Binder variants against Cgi121

A helix-borne phenylalanine marked the binding site on the regulatory protein Cgi121 of Methanocaldococcus jannaschii, alongside a methionine, isoleucines and several lysines.

Target sequence: MIIRGIRGARINNEIFNLGLKFQILNADVVATKKHVLHAINQAKTKKPIAKSFWMEILVRASGQRQIHEAIKIIGAKDGNVCLICEDEETFRKIYELIGGEIDDSVLEINEDKERLIREIFKIRGFGNVVERVLEKIALIELKKE

Starting binder sequence: SPPPTPEAKRKLAEFKRAFEKQSKGMSEDDKAQLLQGKAIKFLAAFGKQFSDEFSEFLDKEMQ

The 63-residue minibinder faced target Phe16, Met55 and Ile71 with its second helix, and target Lys51, Ile67 and His68 with its third. All structures and outcomes here were computed, and none was measured. Each candidate applied swaps to the binder and was compared with the running best, which changed only where stated.

1. Q33M, K48G and D59N left the ranking about level. Binder Met33 still lay against target Phe16 and Phe22 but lacked glutamine's hydrogen bond to the Leu20 backbone. Binder Asn59 preserved the bonds to the target backbone at Ile67 and His68, while Gly48 removed a positive charge near target Lys77.

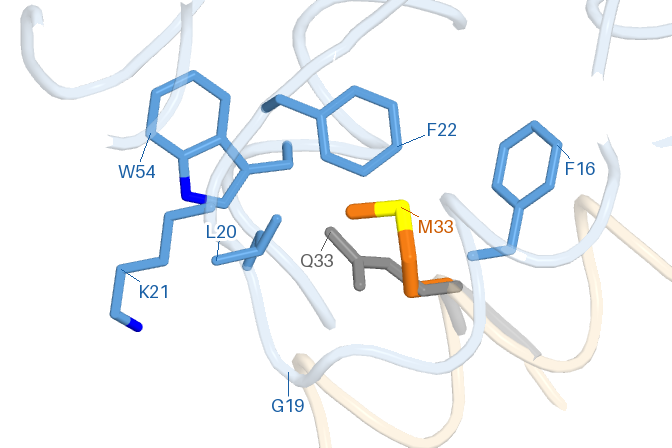
Q33M near target Phe16, Leu20 and Phe22, with the old side chain gray, the new one orange and target residues blue. Here and below, any dashes link polar atoms that lie close in one sampled model; only those that persist from model to model count as bonds in the text.

2. With E28Q, F50R and M62I, the candidate ranked far lower. Binder Arg50 gave up the phenylalanine's contact with target His68, and Ile62 touched target Ala50 instead of Met55. Binder position 28 remained peripheral. Lost nonpolar packing may have contributed, but no swap was isolated.

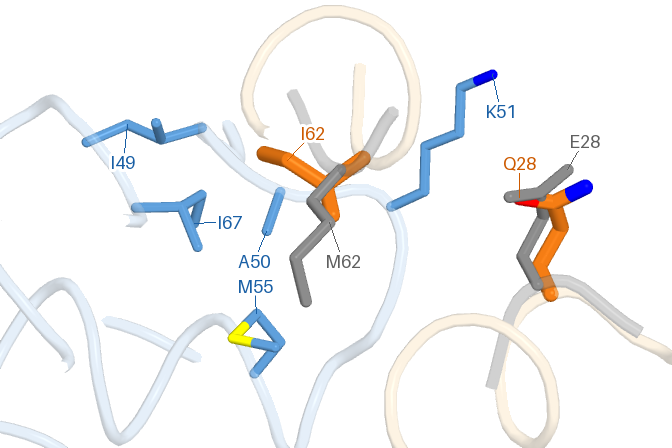
M62I and E28Q with target Ala50, Lys51, Met55 and Ile67.

3. E28Q, Q49S and Q63W ranked far lower. At the binder's end, Gln63 had packed against target Ile67 and hydrogen-bonded to its backbone, whereas tryptophan rested on target Ile49. The other swapped residues only grazed the target, suggesting that the bulky ring replaced a polar anchor poorly.

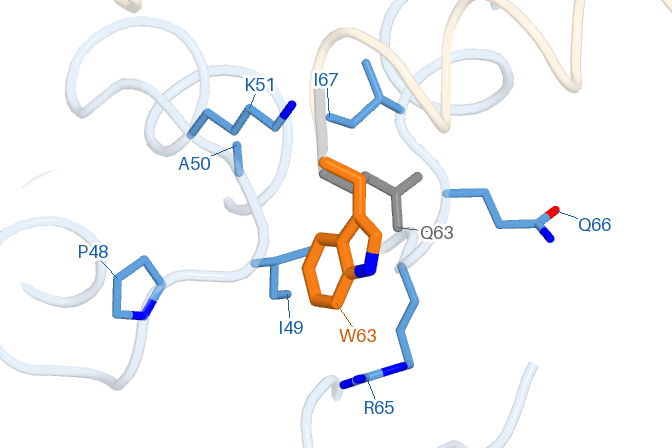
Q63W with target Ile49, Arg65 and Ile67.

4. Combining D30S, Q49D and E61Y lowered the rank. Binder Asp49 formed a salt bridge with target Lys72, and Ser30 stayed marginal. Binder position 61 lost its backbone hydrogen bond to target Lys51, while Gln33 and Ile40 came away from target Phe16. These losses plausibly outweighed the new charge pair.

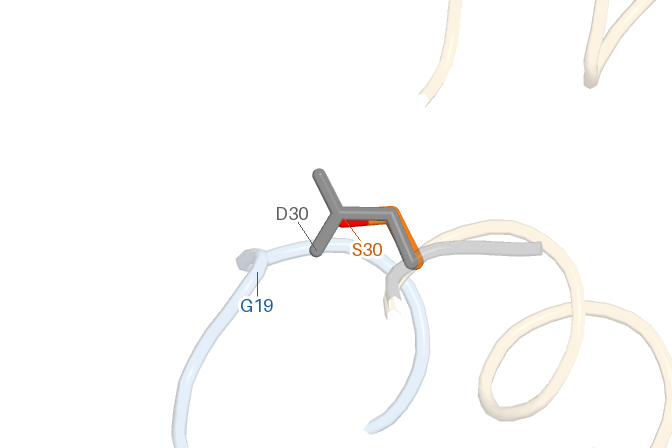
D30S beside target Gly19.

5. The candidate carrying L12F, F50W and D59N ranked lower. Binder position 12 remained outside the interface, and Trp50 met target His68 as phenylalanine had. Binder Asn59 lost the aspartate's hydrogen bonds to target Ile67 and His68. Asparagine had kept them in candidate 1, so the loss seemed to depend on context.

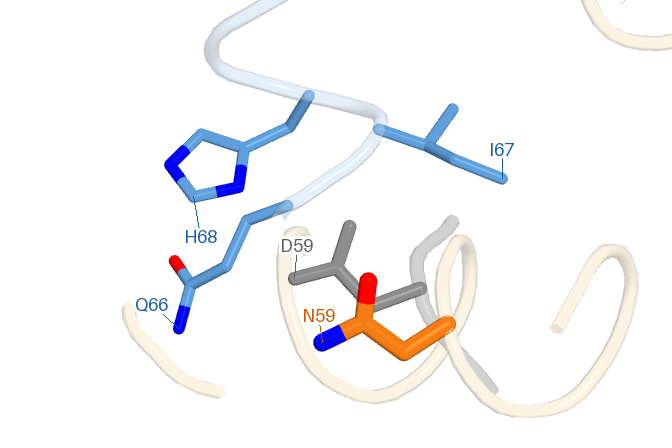
D59N with target Gln66, Ile67 and His68.

6. A44E, D59N and Q63K made little difference to the rank. Binder Lys63 left target Ile67 for a salt bridge with Glu145 and a hydrogen bond to the Arg65 backbone. Binder Asn59 bonded only to target Gln66, and Glu44 made no lasting contact. Gains and losses may have cancelled.

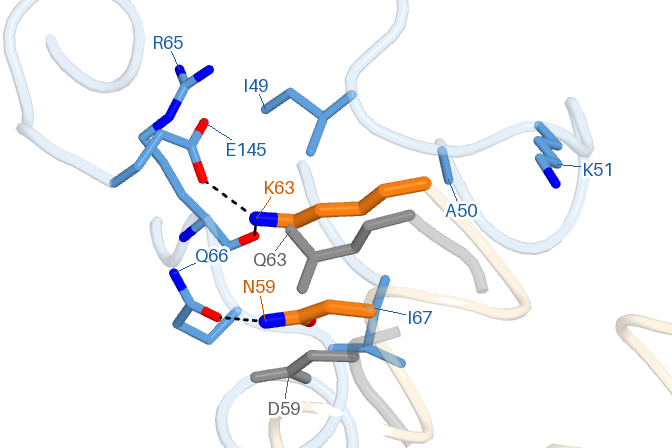
Q63K and D59N with target Arg65, Gln66 and Glu145.

7. Q36L, S55A and D59N ranked higher and became the running best. In the binder's second helix, Leu36 gave up glutamine's hydrogen bond to target Gln23 but extended its packing from target Phe16 and Met55 to Leu58 and Ile71. Binder Ala55 and Asn59 stayed against target His68. A better match to the hydrophobic patch seemed the likeliest explanation, although the swaps came together.

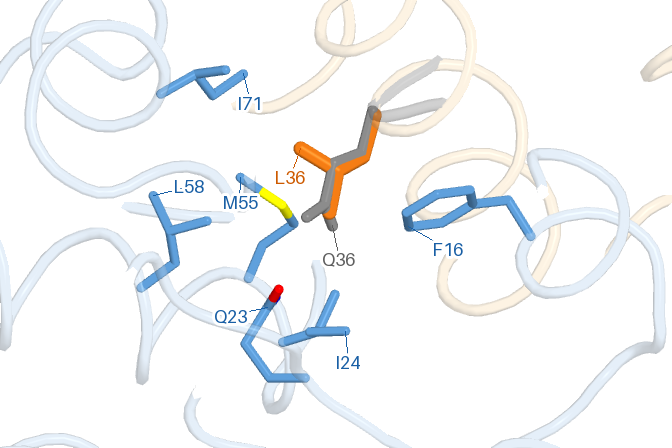
Q36L among target Phe16, Met55, Leu58 and Ile71.

8. After D30H, Q49N and E61W, the design ranked lower. Binder His30 gained a hydrogen bond to the target Asn17 backbone, while Asn49 and Trp61 behaved much like their predecessors. The cost may have been indirect: binder Asp29 lost its salt bridge with target Lys21, and Asn59 its bond to target Gln66.

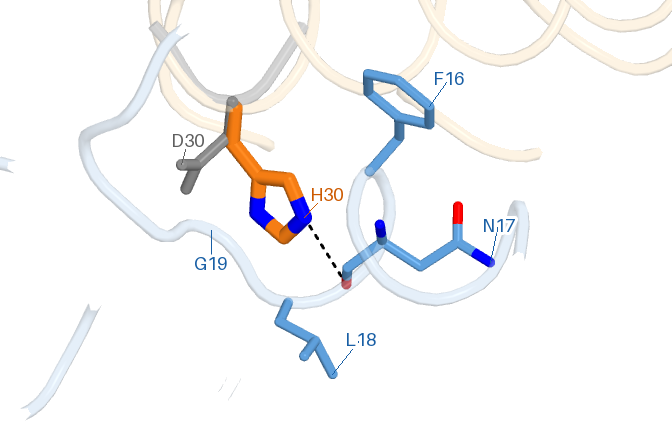
D30H beside target Asn17 and Gly19.

9. D29S, Q33E and Q49D roughly tied with the running best. Binder Ser29 could not keep the salt bridge with target Lys21, and Glu33 lost a hydrogen bond to the target Phe22 backbone. New salt bridges, from binder Asp49 to target Lys72 and binder Glu28 to target Lys51, perhaps compensated.

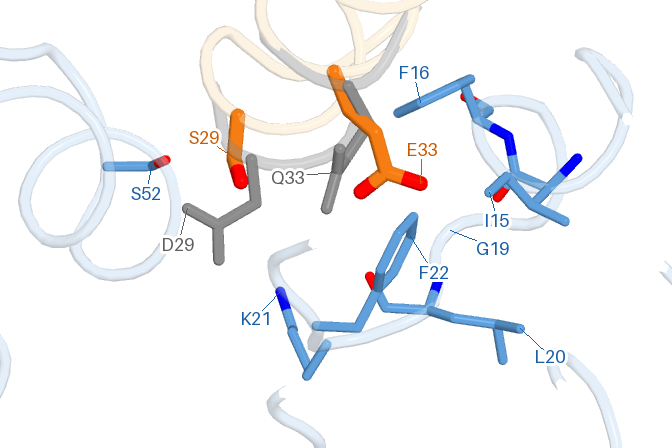
Q33E and D29S with target Lys21, Phe22 and Ser52.

10. L36N, A55S and Q63K ranked lower. Binder Asn36 hydrogen-bonded to target Gln23 but no longer reached target Leu58 or Ile71. New bonds from binder Ser55 to target Gln66 and His68, and from Lys63 to the target Arg65 backbone, apparently did not repay the lost hydrophobic packing.

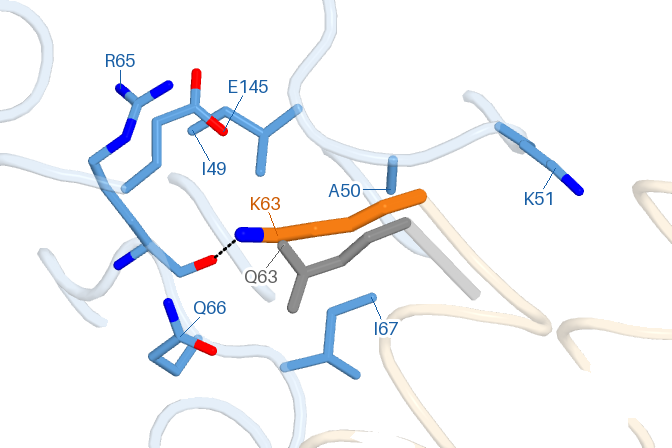
Q63K with target Ile49, Arg65 and Ile67.

11. Introducing D30H, A55N and N59H gave a lower rank. Binder His30 bonded to the target backbone at Asn17 and Gly19, and Asn55 stayed on target His68. Binder His59 kept a bond to target Gln66 but lost those to Ile67 and His68, possibly because its ring fitted less well. The salt bridge to target Lys21 also disappeared.

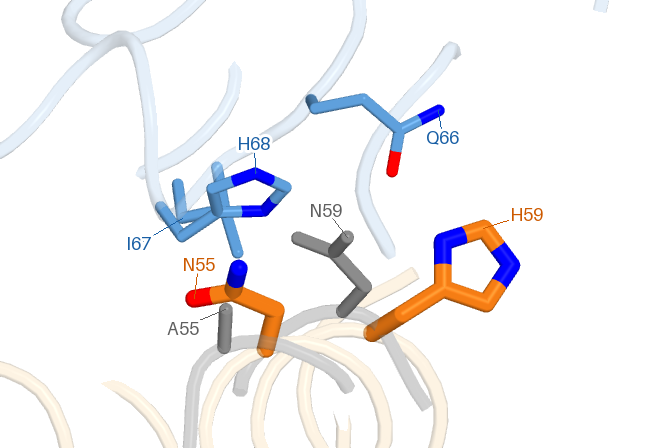
N59H and A55N with target Gln66, Ile67 and His68.

12. E28Q, A32I and F50R ranked slightly higher and were carried forward. Where binder Ala32 had scarcely reached the target, isoleucine packed against target Lys51, Ser52 and Met55. Binder Gln28 bonded to the target Lys51 backbone. Binder Arg50 left target His68 and Ile71, but Phe54 now met that histidine. Candidate 2 had shared E28Q and F50R, so the larger side chain at position 32 may have helped, though the backgrounds differed.

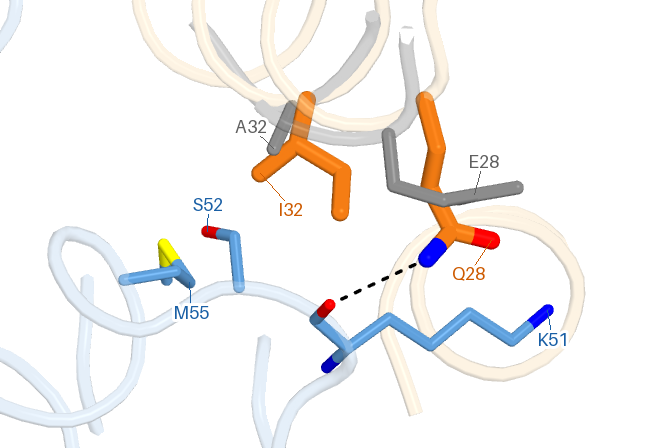
A32I and E28Q with target Lys51, Ser52 and Met55.

13. With Q28E, I32V and Q63K, the rank was essentially unchanged. Binder Glu28 lost the hydrogen bond to target Lys51, and the shorter Val32 retained only target Ser52 and Met55. Binder Lys63 moved from target Ile49 to Arg65, Ile67 and Glu145, which may have offset those losses.

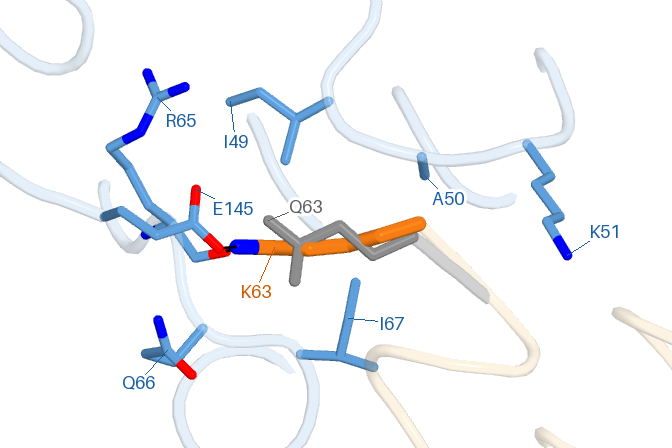
Q63K with target Arg65, Ile67 and Glu145.

14. E61H, M62I and Q63K ranked slightly higher, giving a new running best. Binder Lys63 paired with target Glu145, lay against Ile67 and hydrogen-bonded to Lys51 and Arg65. Binder Ile62 lost target Ile71 but, unlike in candidate 2, held on to Met55. Binder His61 remained peripheral. The terminal contacts probably helped, although earlier candidates with Q63K had not risen.

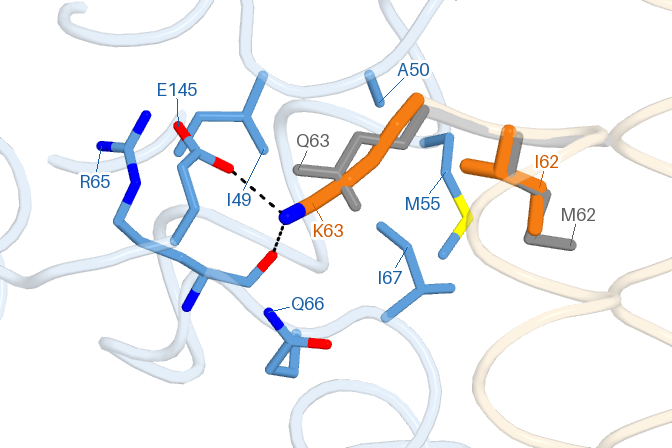
Q63K and M62I with target Met55, Arg65, Ile67 and Glu145.

15. The swaps L34Y, N59D and K63Q lowered the rank. Binder Tyr34 gained contact with target Asn17, and Asp59 bonded to target Ile67 and His68 instead of Gln66. Neutral Gln63 offered target Glu145 only a hydrogen bond and lost its bonds to target Lys51 and Arg65, suggesting a less secure chain end.

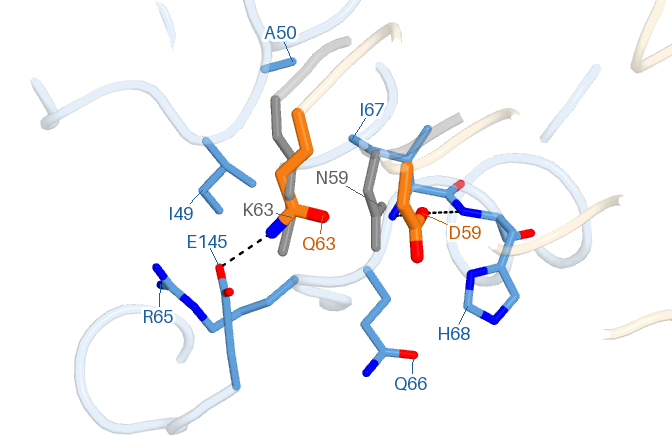
K63Q and N59D with target Ile67, His68 and Glu145.

16. Reverting to starting residues through L36Q, H61E and K63Q produced a lower rank. Binder Gln36 again traded packing against target Leu58 and Ile71 for a bond to Gln23, and binder Gln63 lacked the salt bridge with target Glu145. Either loss could have mattered, while binder position 61 still only brushed target Lys51.

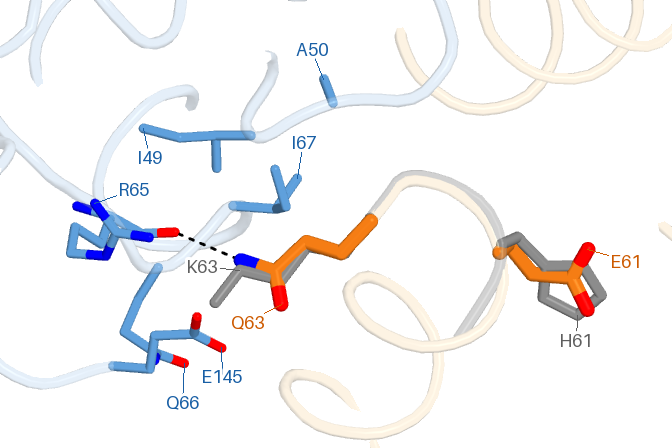
K63Q and H61E with target Ile49, Arg65 and Glu145.

17. K41Q, H61E and I62H ranked far lower. Binder Gln41 added a hydrogen bond to target Asn13, and Glu61 stayed marginal. Binder His62 touched target Ala50 in place of Met55, echoing candidate 2, while binder Ile32 lost target Lys51 and Leu36 lost target Leu58. A polar ring at this nonpolar spot may have unsettled the surrounding packing.

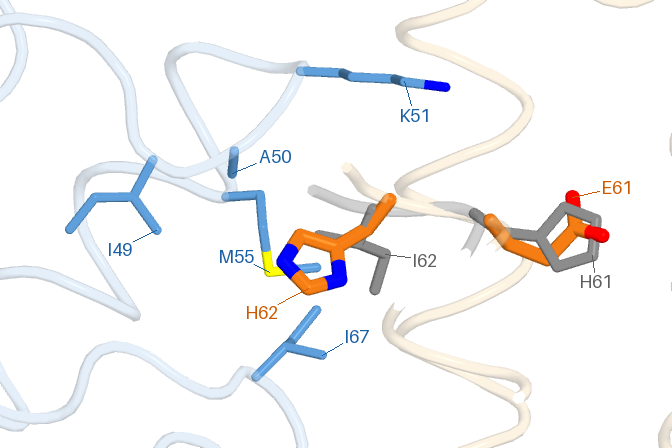
I62H and H61E with target Ala50, Met55 and Ile67.

Candidate 14 was the overall best and ranked far higher than the start, with a confidently predicted interface. It carried E28Q, A32I, Q36L, F50R, S55A, D59N, E61H, M62I and Q63K.

Final binder sequence: SPPPTPEAKRKLAEFKRAFEKQSKGMSQDDKIQLLLGKAIKFLAAFGKQRSDEFAEFLNKHIK

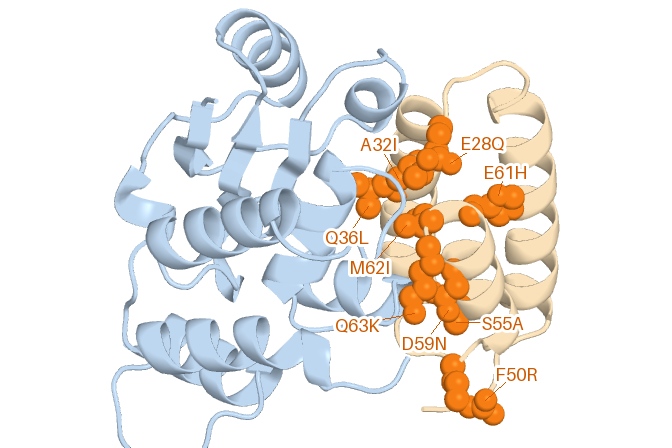
The final complex, with the target pale blue, the binder pale orange and side chains differing from the start as orange spheres.

The predictions favored a nonpolar center, although grouped swaps left each residue's share uncertain. This meant leucine at binder position 36 against target Phe16, Met55, Leu58 and Ile71, a branched aliphatic residue at 32, and methionine or isoleucine at 62, provided it reached target Met55 as well as Ile67. Around that center, they favored a small residue at binder position 55, asparagine or aspartate at 59 for hydrogen bonding, and lysine at 63 facing target Glu145. They disfavored combinations placing a polar amide at binder position 36, histidine at 30, 59 or 62, tyrosine or tryptophan at 61, or tryptophan at 63. Extra hydrogen bonds at the rim did not rescue candidates that gave up central packing.